Fitting a minibinder to a cyanovirin-N domain

A tryptophan, with its broad aromatic ring, sat in a loop near the C-terminus of our target, a cyanovirin-N domain-containing protein. Its neighbors at the binding site included tyrosines, an arginine, an asparagine and a histidine. Nothing here was tested at the bench; all structures and binding effects were computed.

The target sequence: MRFASFALALAGSAGVAVADCSSYTAYPDDGEIALYRNYNCHGKYSNVGAMNTCVSKVDFDACSAITRKGVTCDIYKSNDCDGGYIATIDSDGYRYFCGWVVDTVKSVRCRSA

The starting minibinder, 66 residues long: NPEIIPDPHLEKLSLEQLIRAYFKVQARLAKAPASDEQEIADTKQHLAELEIVIAIKEAEEAEANQ

Co-folded model of the target and the binder:
Amino acid sequence: MRFASFALALAGSAGVAVADCSSYTAYPDDGEIALYRNYNCHGKYSNVGAMNTCVSKVDFDACSAITRKGVTCDIYKSNDCDGGYIATIDSDGYRYFCGWVVDTVKSVRCRSA
Amino acid sequence: NPEIIPDPHLEKLSLEQLIRAYFKVQARLAKAPASDEQEIADTKQHLAELEIVIAIKEAEEAEANQ
Repeated sequence: MRFASFALALAGSAGVAVADCSSYTAYPDDGEIALYRNYNCHGKYSNVGAMNTCVSKVDFDACSAITRKGVTCDIYKSNDCDGGYIATIDSDGYRYFCGWVVDTVKSVRCRSA
Repeated sequence: NPEIIPDPHLEKLSLEQLIRAYFKVQARLAKAPASDEQEIADTKQHLAELEIVIAIKEAEEAEANQ
């Protein structure tokens, strides 16, 4: 039990290889987030540039995402970055954020990490 | 299947949320087309990670009740 917990903590702090969405050709551009339809940054994708602003009408069904290094983004079900918070995404990636129902990302706001 | 290290985000979920997720991901696996090998593999990995975190949370709750 405790060994597994320590392993998880170490893996998370070191840019966990399993959590790394590095296998995909659609890596986000500078200052951007890539949203992916499937788990593990697989499938169709959309890049969003939302540094220091809320980008509305994204309208992308997503299950995983990753940002460029130095970027952290919050993604939302609302259009105004003010409701329906889904997840916070950073350059370590988020491999499984959709529920059993596809989560449609409507808006994104990013900041320097 | 070498050592599986769960996604750290799963640890933030409550036991109830993890169990609900497990059944939903199980249903997703059952619906995956047999020809979509990547979807099948990704979904099986998600289930394996959930099983580990659920077991950890159940043990933590049992220990907290001593």

At the outset, binder K24 in helix 2 lay against that tryptophan, target W100. Near the binder's N-terminus, D7 formed a salt bridge with target R95, and H9 rested on Y94. Helix 3 ran past target Y39, N40, H42, R95 and Y96. Each variant was compared with the parent sequence, meaning the best design up to that point. Mutations always refer to the binder.

1. With D42K, predicted affinity fell steeply. The aspartate, in helix 3, had packed against target Y39 and N40 and hydrogen-bonded to N40 and H42. Lysine is long, positive and unable to accept hydrogen bonds, which probably made it a poor substitute. No reliable complex emerged, and the starting design remained the parent sequence.

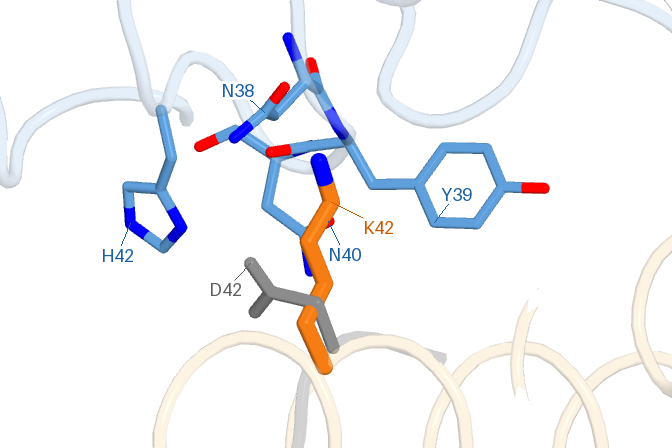
D42K beside target Y39, N40 and H42, with the old side chain gray, the new one orange and target residues blue. The close-ups each come from a single predicted structure, whose polar contacts are dashed; the text follows the consensus of the predictions, so the two can differ.

2. Binding for E11N+K24Q+Q45F+E49K was predicted to be far weaker than for the parent sequence, and the binder could not be placed with confidence. E11 and Q45 had contributed little or no contact, but K24 had lain on target W100, and E49 had paired with R95 and hydrogen-bonded to Y96. Putting a positive charge opposite the arginine was a likely culprit, though not tested alone.

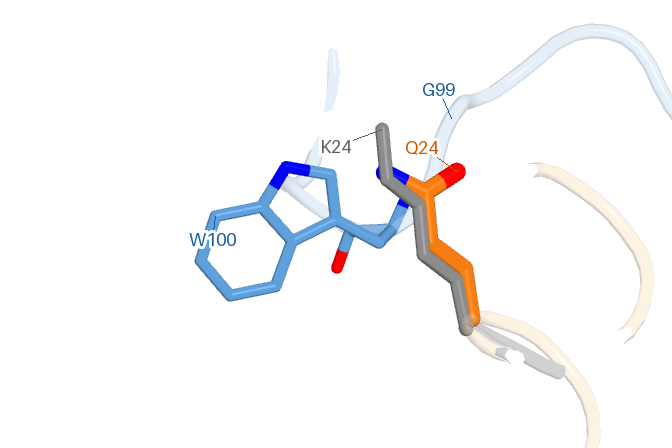
K24Q next to target G99 and W100.

3. The model suggested that D7Y+K24Y+T43F+H46K left affinity much lower, with no dependable pose. Three useful residues went at once: D7 with its bonds to target R95, K24 on W100, and H46, which had hydrogen-bonded to Y39 and packed against Y39 and Y96. Three new aromatic rings may also have crowded the interface.

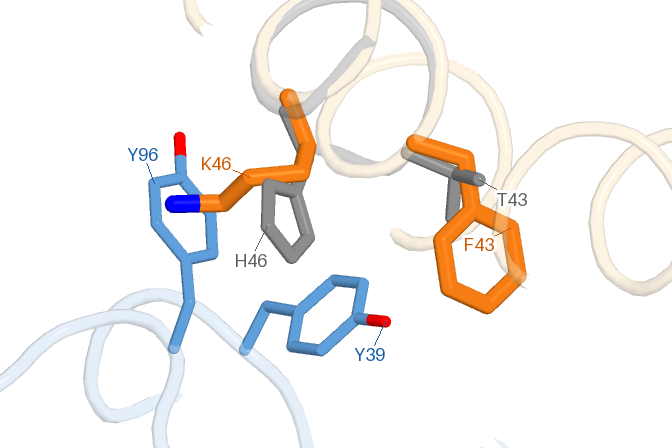
H46K and T43F near target Y39 and Y96.

4. Between the parent sequence and D42H+A55Y, the parent was the better predicted binder by a wide margin. The pose shifted, and the new histidine touched target A19 and H42 without either of the aspartate's hydrogen bonds. Position 55 made no lasting contact before or after, so suspicion fell again on position 42.

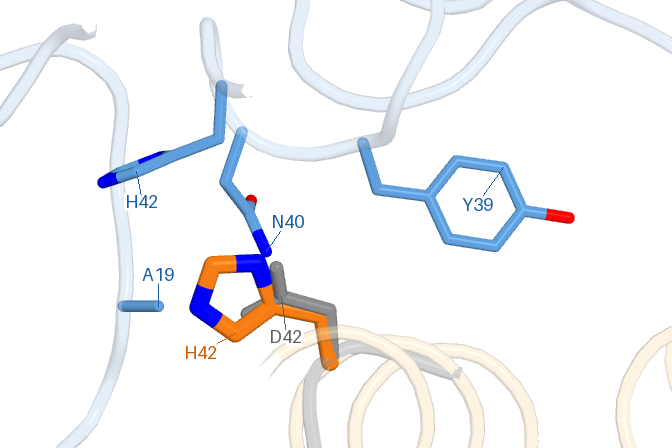
D42H with target A19, Y39, N40 and H42.

5. With L13F, predicted affinity rose. The leucine, in the loop after helix 1, had no consistent contact, whereas phenylalanine packed against target W100 and V101. The binder shifted, and its H46 gained a hydrogen bond to W100. The larger ring apparently reached a hydrophobic surface that leucine had left uncovered. This variant became the parent sequence.

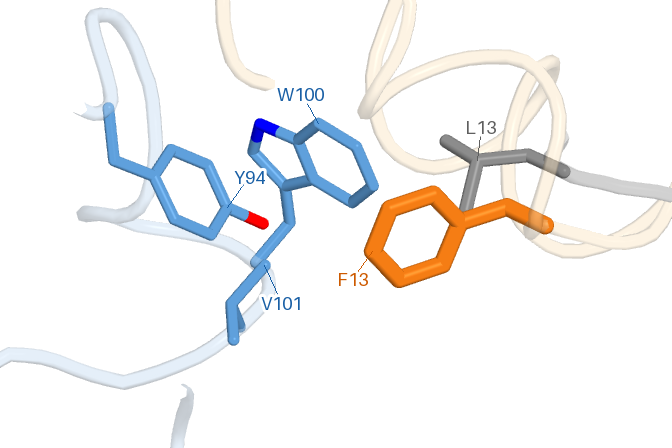
L13F alongside target Y94, W100 and V101.

6. Binding for E3D+I5L+L10K+Q45Y was computed to be far weaker, and no trustworthy pose was found. Positions 3 and 5 had stayed clear of the target, and Q45 only brushed Y96. L10 in helix 1, however, had packed on target W100, so a charge in that hydrophobic contact was the most plausible problem of the four.

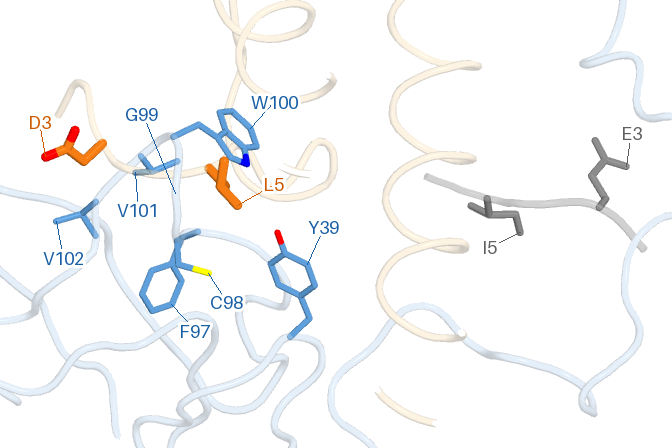
I5L and E3D shown with the target loop around W100.

7. The model suggested that F13A+I52H lowered affinity. Alanine still touched target W100 but no longer reached V101, and in the shifted pose binder H46 lost both its packing and its hydrogen bond with W100. I52 had only grazed target S5, and histidine there made no stable contact. The result fitted a need for bulk at position 13, and F13 stayed.

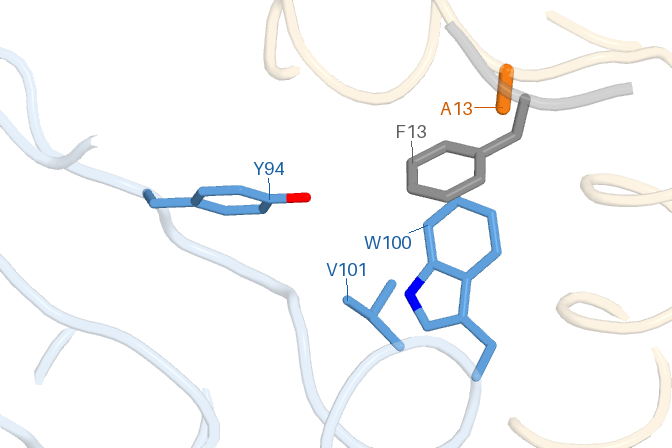
F13A alongside target Y94, W100 and V101.

8. Set against E39R+H46N, the parent sequence was much the stronger predicted binder; the variant found no convincing pose. Binder E39 had hydrogen-bonded to target N38, while H46 had packed among Y39, Y96 and W100 and bonded to the last. Asparagine may have been too small for that space, although the charge reversal at 39 could also have contributed.

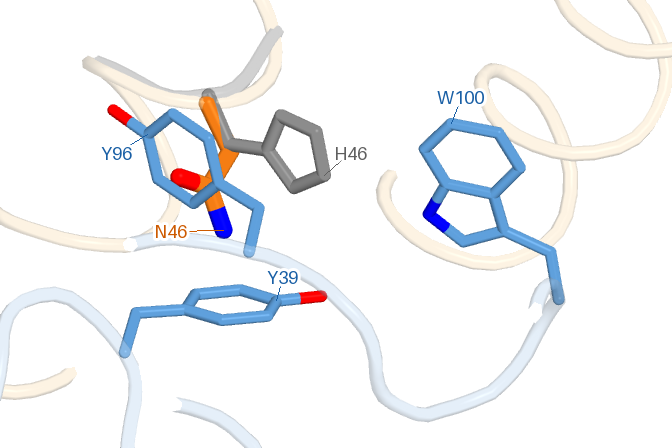
H46N among target Y39, Y96 and W100.

9. With H9I+V25W, predicted affinity dropped sharply, and the binder docked in a different way. Position 9 left target Y94 for R95 and Y96. The valine in helix 2 had lightly touched Y39 and W100, while its replacement lay on N38, C63 and C98. The big ring perhaps could not fit the original arrangement.

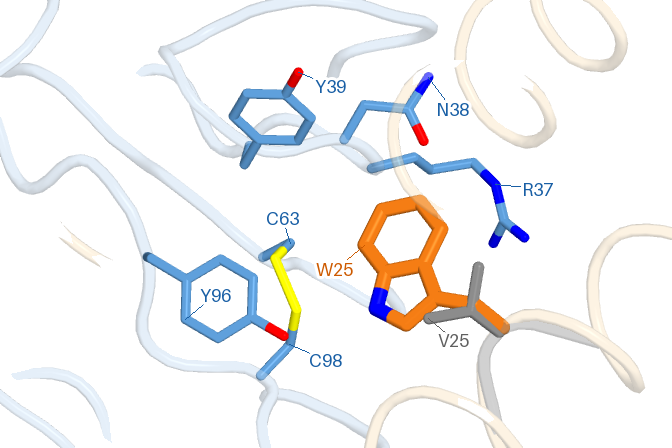
V25W with target N38, Y39, C63 and C98.

10. Modelled binding for P2S+H9F was far below that of the parent sequence. The pose shifted, yet phenylalanine packed on target Y94 just as histidine had, and position 2 remained out of contact. These contacts did not explain the loss.

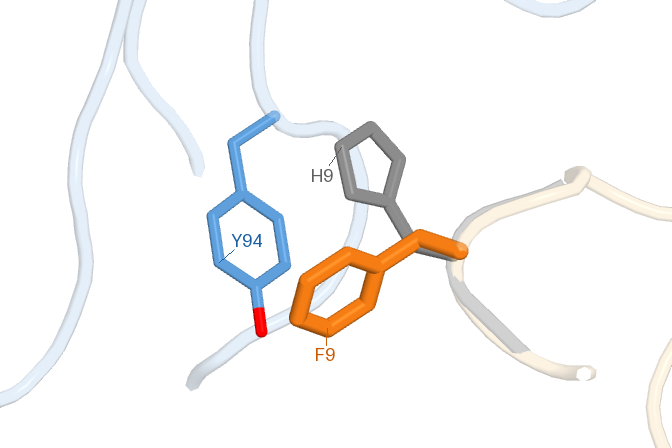
H9F beside target Y94.

11. The model suggested that L18F+A21I+E49H+I52A left affinity far lower, and it offered no reliable complex. In helix 2, A21 had packed on target W100 and L18 had skimmed it, so larger side chains may have crowded the ring. In helix 3, E49H removed the charge that paired with R95, and I52A trimmed a marginal contact. The four effects could not be separated.

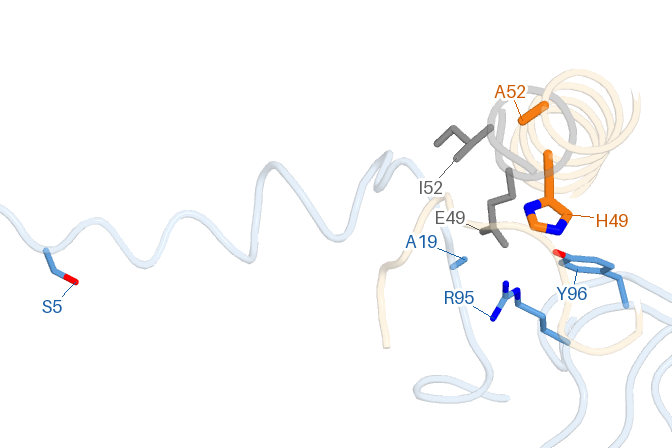
E49H and I52A with target S5, A19, R95 and Y96.

12. Of the parent sequence and L10M+E51R, the better predicted binder was the variant. Leucine had packed on target W100; the flexible methionine packed on Y96, while binder L18 settled against W100. In the shifted pose, binder H9 and K12 gained hydrogen bonds to the backbone of target T88 and I86, respectively, and binder E39 lost its bond to N38. Position 51 made no regular contact, which pointed to methionine without proving its role. Both mutations were carried forward.

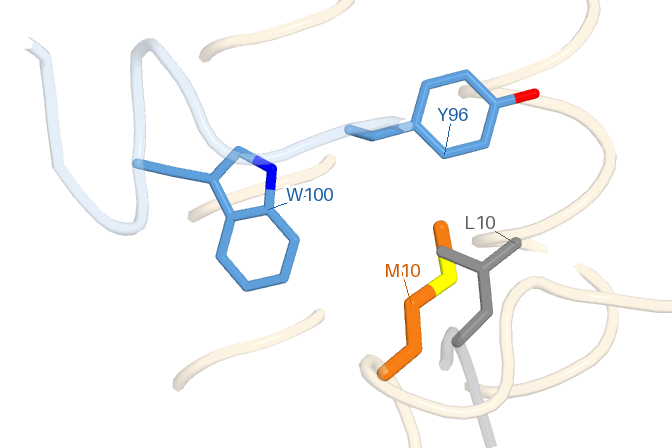
L10M near target Y96 and W100.

13. With H46L, predicted affinity went down heavily. Leucine kept the packing on target Y39 and Y96 but lost both the packing and the hydrogen bond with W100. The binder moved, bringing its M10 and L50 onto W100 and restoring the bond from its E39 to N38, while D7, H9 and K12 lost their bonds to the target backbone. In this setting, the gains apparently did not cover the losses.

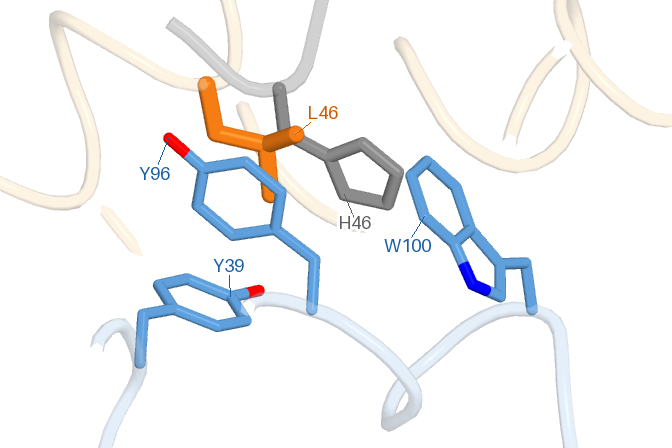
H46L among target Y39, Y96 and W100.

14. Binding for A21G+E39S+H46L+A59R was predicted to be stronger than for the parent sequence. The same three backbone bonds were lost, but this time L46 packed on all of target Y39, Y96 and W100, and binder V25 and L50 also closed onto W100. G21 only grazed the tryptophan, and S39 and R59 had no persistent contacts. Removing the methyl group at 21 may have let the helices fit more snugly around the ring, though no variant isolated that mutation. All four entered the parent sequence.

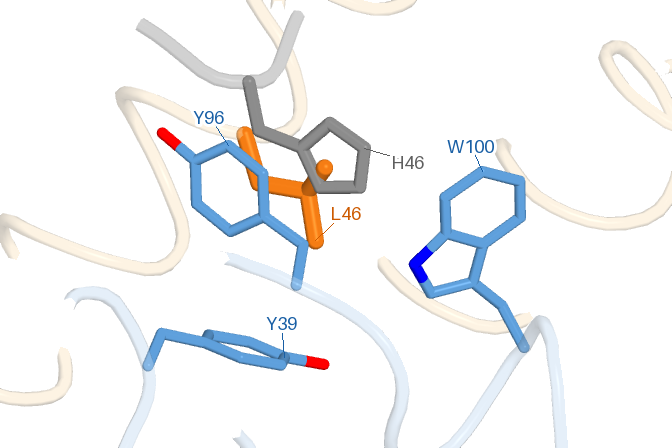
H46L in the four-mutation variant, with target Y39, Y96 and W100.

15. The model suggested that V25L reduced affinity greatly, leaving no credible pose. Valine now packed directly on target W100, and leucine is just as hydrophobic but one carbon larger. Together with the earlier tryptophan at 25, this implied little room to spare.

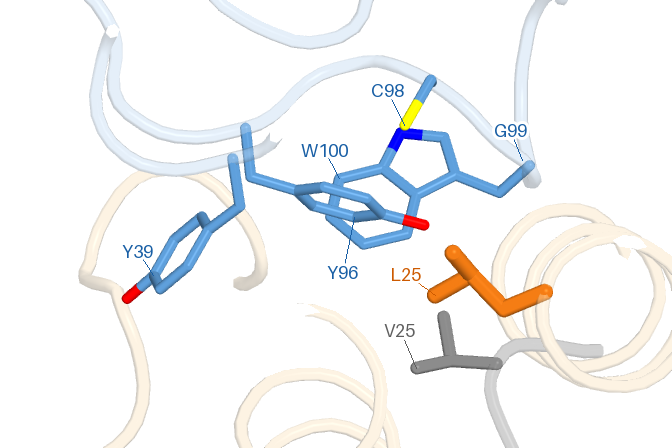
V25L near target Y39, Y96 and W100.

16. Between E49Y and the parent sequence, the prediction strongly favored the parent. Glutamate's salt bridge to target R95 and hydrogen bond to Y96 gave way to a glancing contact with Y96, and binder L46 slipped off W100. New contacts from binder I5, K24 and R28 to target R95, G99 and C98 seemingly could not replace the charge pair.

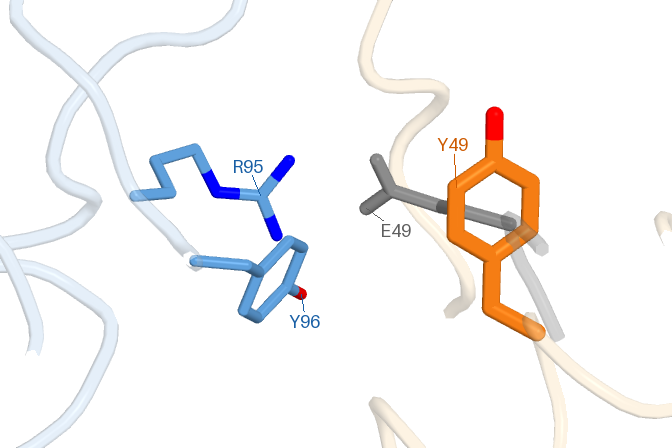
E49Y facing target R95 and Y96.

17. With D42Y, predicted affinity plunged, and the binder's placement became uncertain. A bulky, neutral ring replaced the carboxylate that had bonded to target N40 and H42. Like lysine and histidine before it, tyrosine seemed unable to do the job of a short acidic side chain.

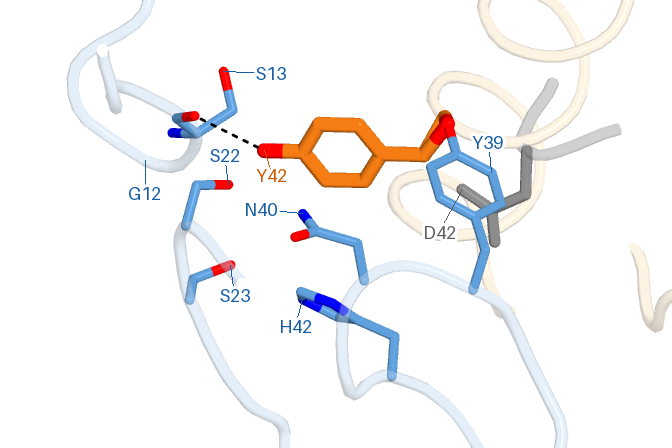
D42Y beside target Y39, N40 and H42.

18. Computed binding for E49P was far weaker. Position 49 lost its hold on target R95 and Y96, and proline may also have distorted helix 3. As the pose shifted, binder K24 and L46 left W100 and D42 left Y39, with only new contacts from D7 to Y96 and K24 to G99 in return.

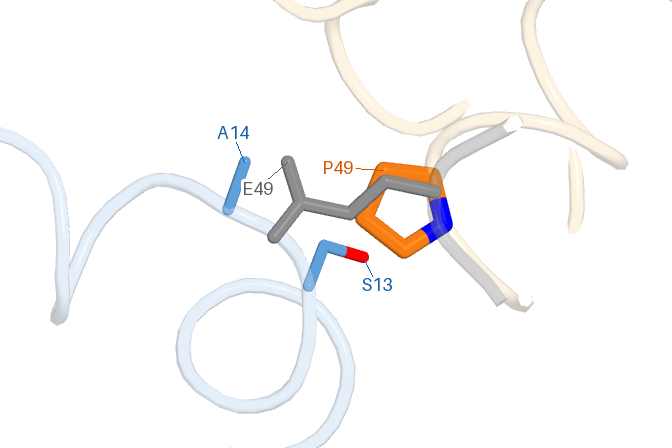
E49P with target S13 and A14.

19. The model suggested that M10Y+F13K+K24V+D42K left affinity much lower, with no secure pose. Binder M10, F13 and K24 had all packed on target W100, and F13K put a charge where a hydrophobic ring had helped. D42K had already been very damaging alone, so the other three could not be judged individually.

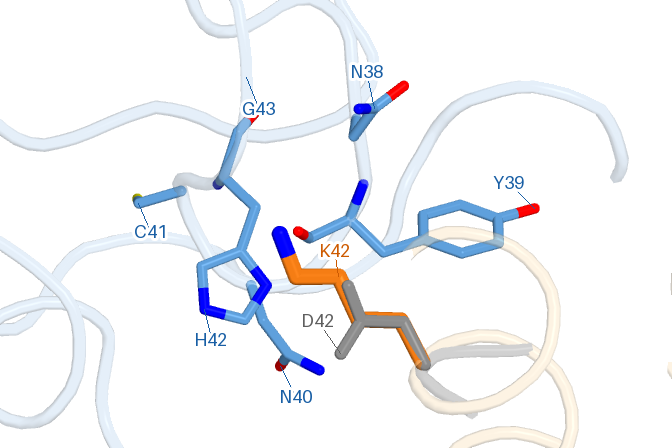
D42K near target Y39, N40 and H42.

The best design overall was variant 14, which carried L10M+L13F+A21G+E39S+H46L+E51R+A59R. It had a confidently modelled interface and was predicted to bind far better than the start.

Its sequence: NPEIIPDPHMEKFSLEQLIRGYFKVQARLAKAPASDEQSIADTKQLLAELRIVIAIKEREEAEANQ

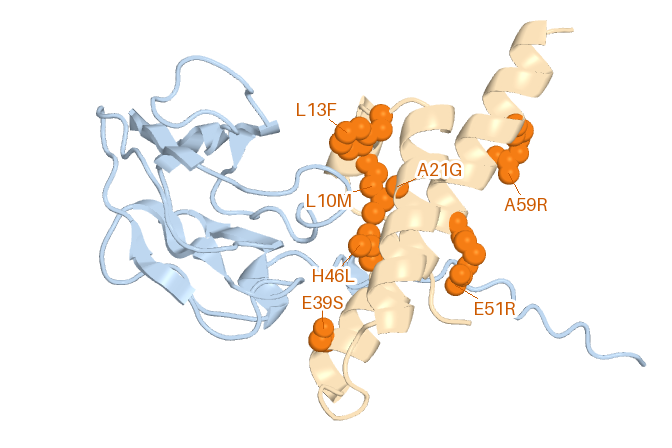
The final complex, with the target pale blue, the binder pale orange and side chains that differ from the start as orange spheres.

What did this target want? The predictions favored a close, largely hydrophobic enclosure for its W100, built from binder M10, F13, L18, K24, V25, L46 and L50. Position 13 did best with an aromatic ring that also reached target V101, whereas position 25 suited a compact valine. Leucine at 46 bridged target Y39, Y96 and W100, but was favored only in company with other mutations, including glycine at 21.

Beside that core, the predictions favored two acidic anchors in helix 3: aspartate at 42 for target N40 and H42, and glutamate at 49 for R95 and Y96. Every variant that replaced either fared far worse. Binder H9 on target Y94 and R28 bonded to Y39 added support at the edges. The things to avoid were losing those carboxylates, enlarging position 25 and, less certainly, adding bulk at 21 or charge at 10 and 13.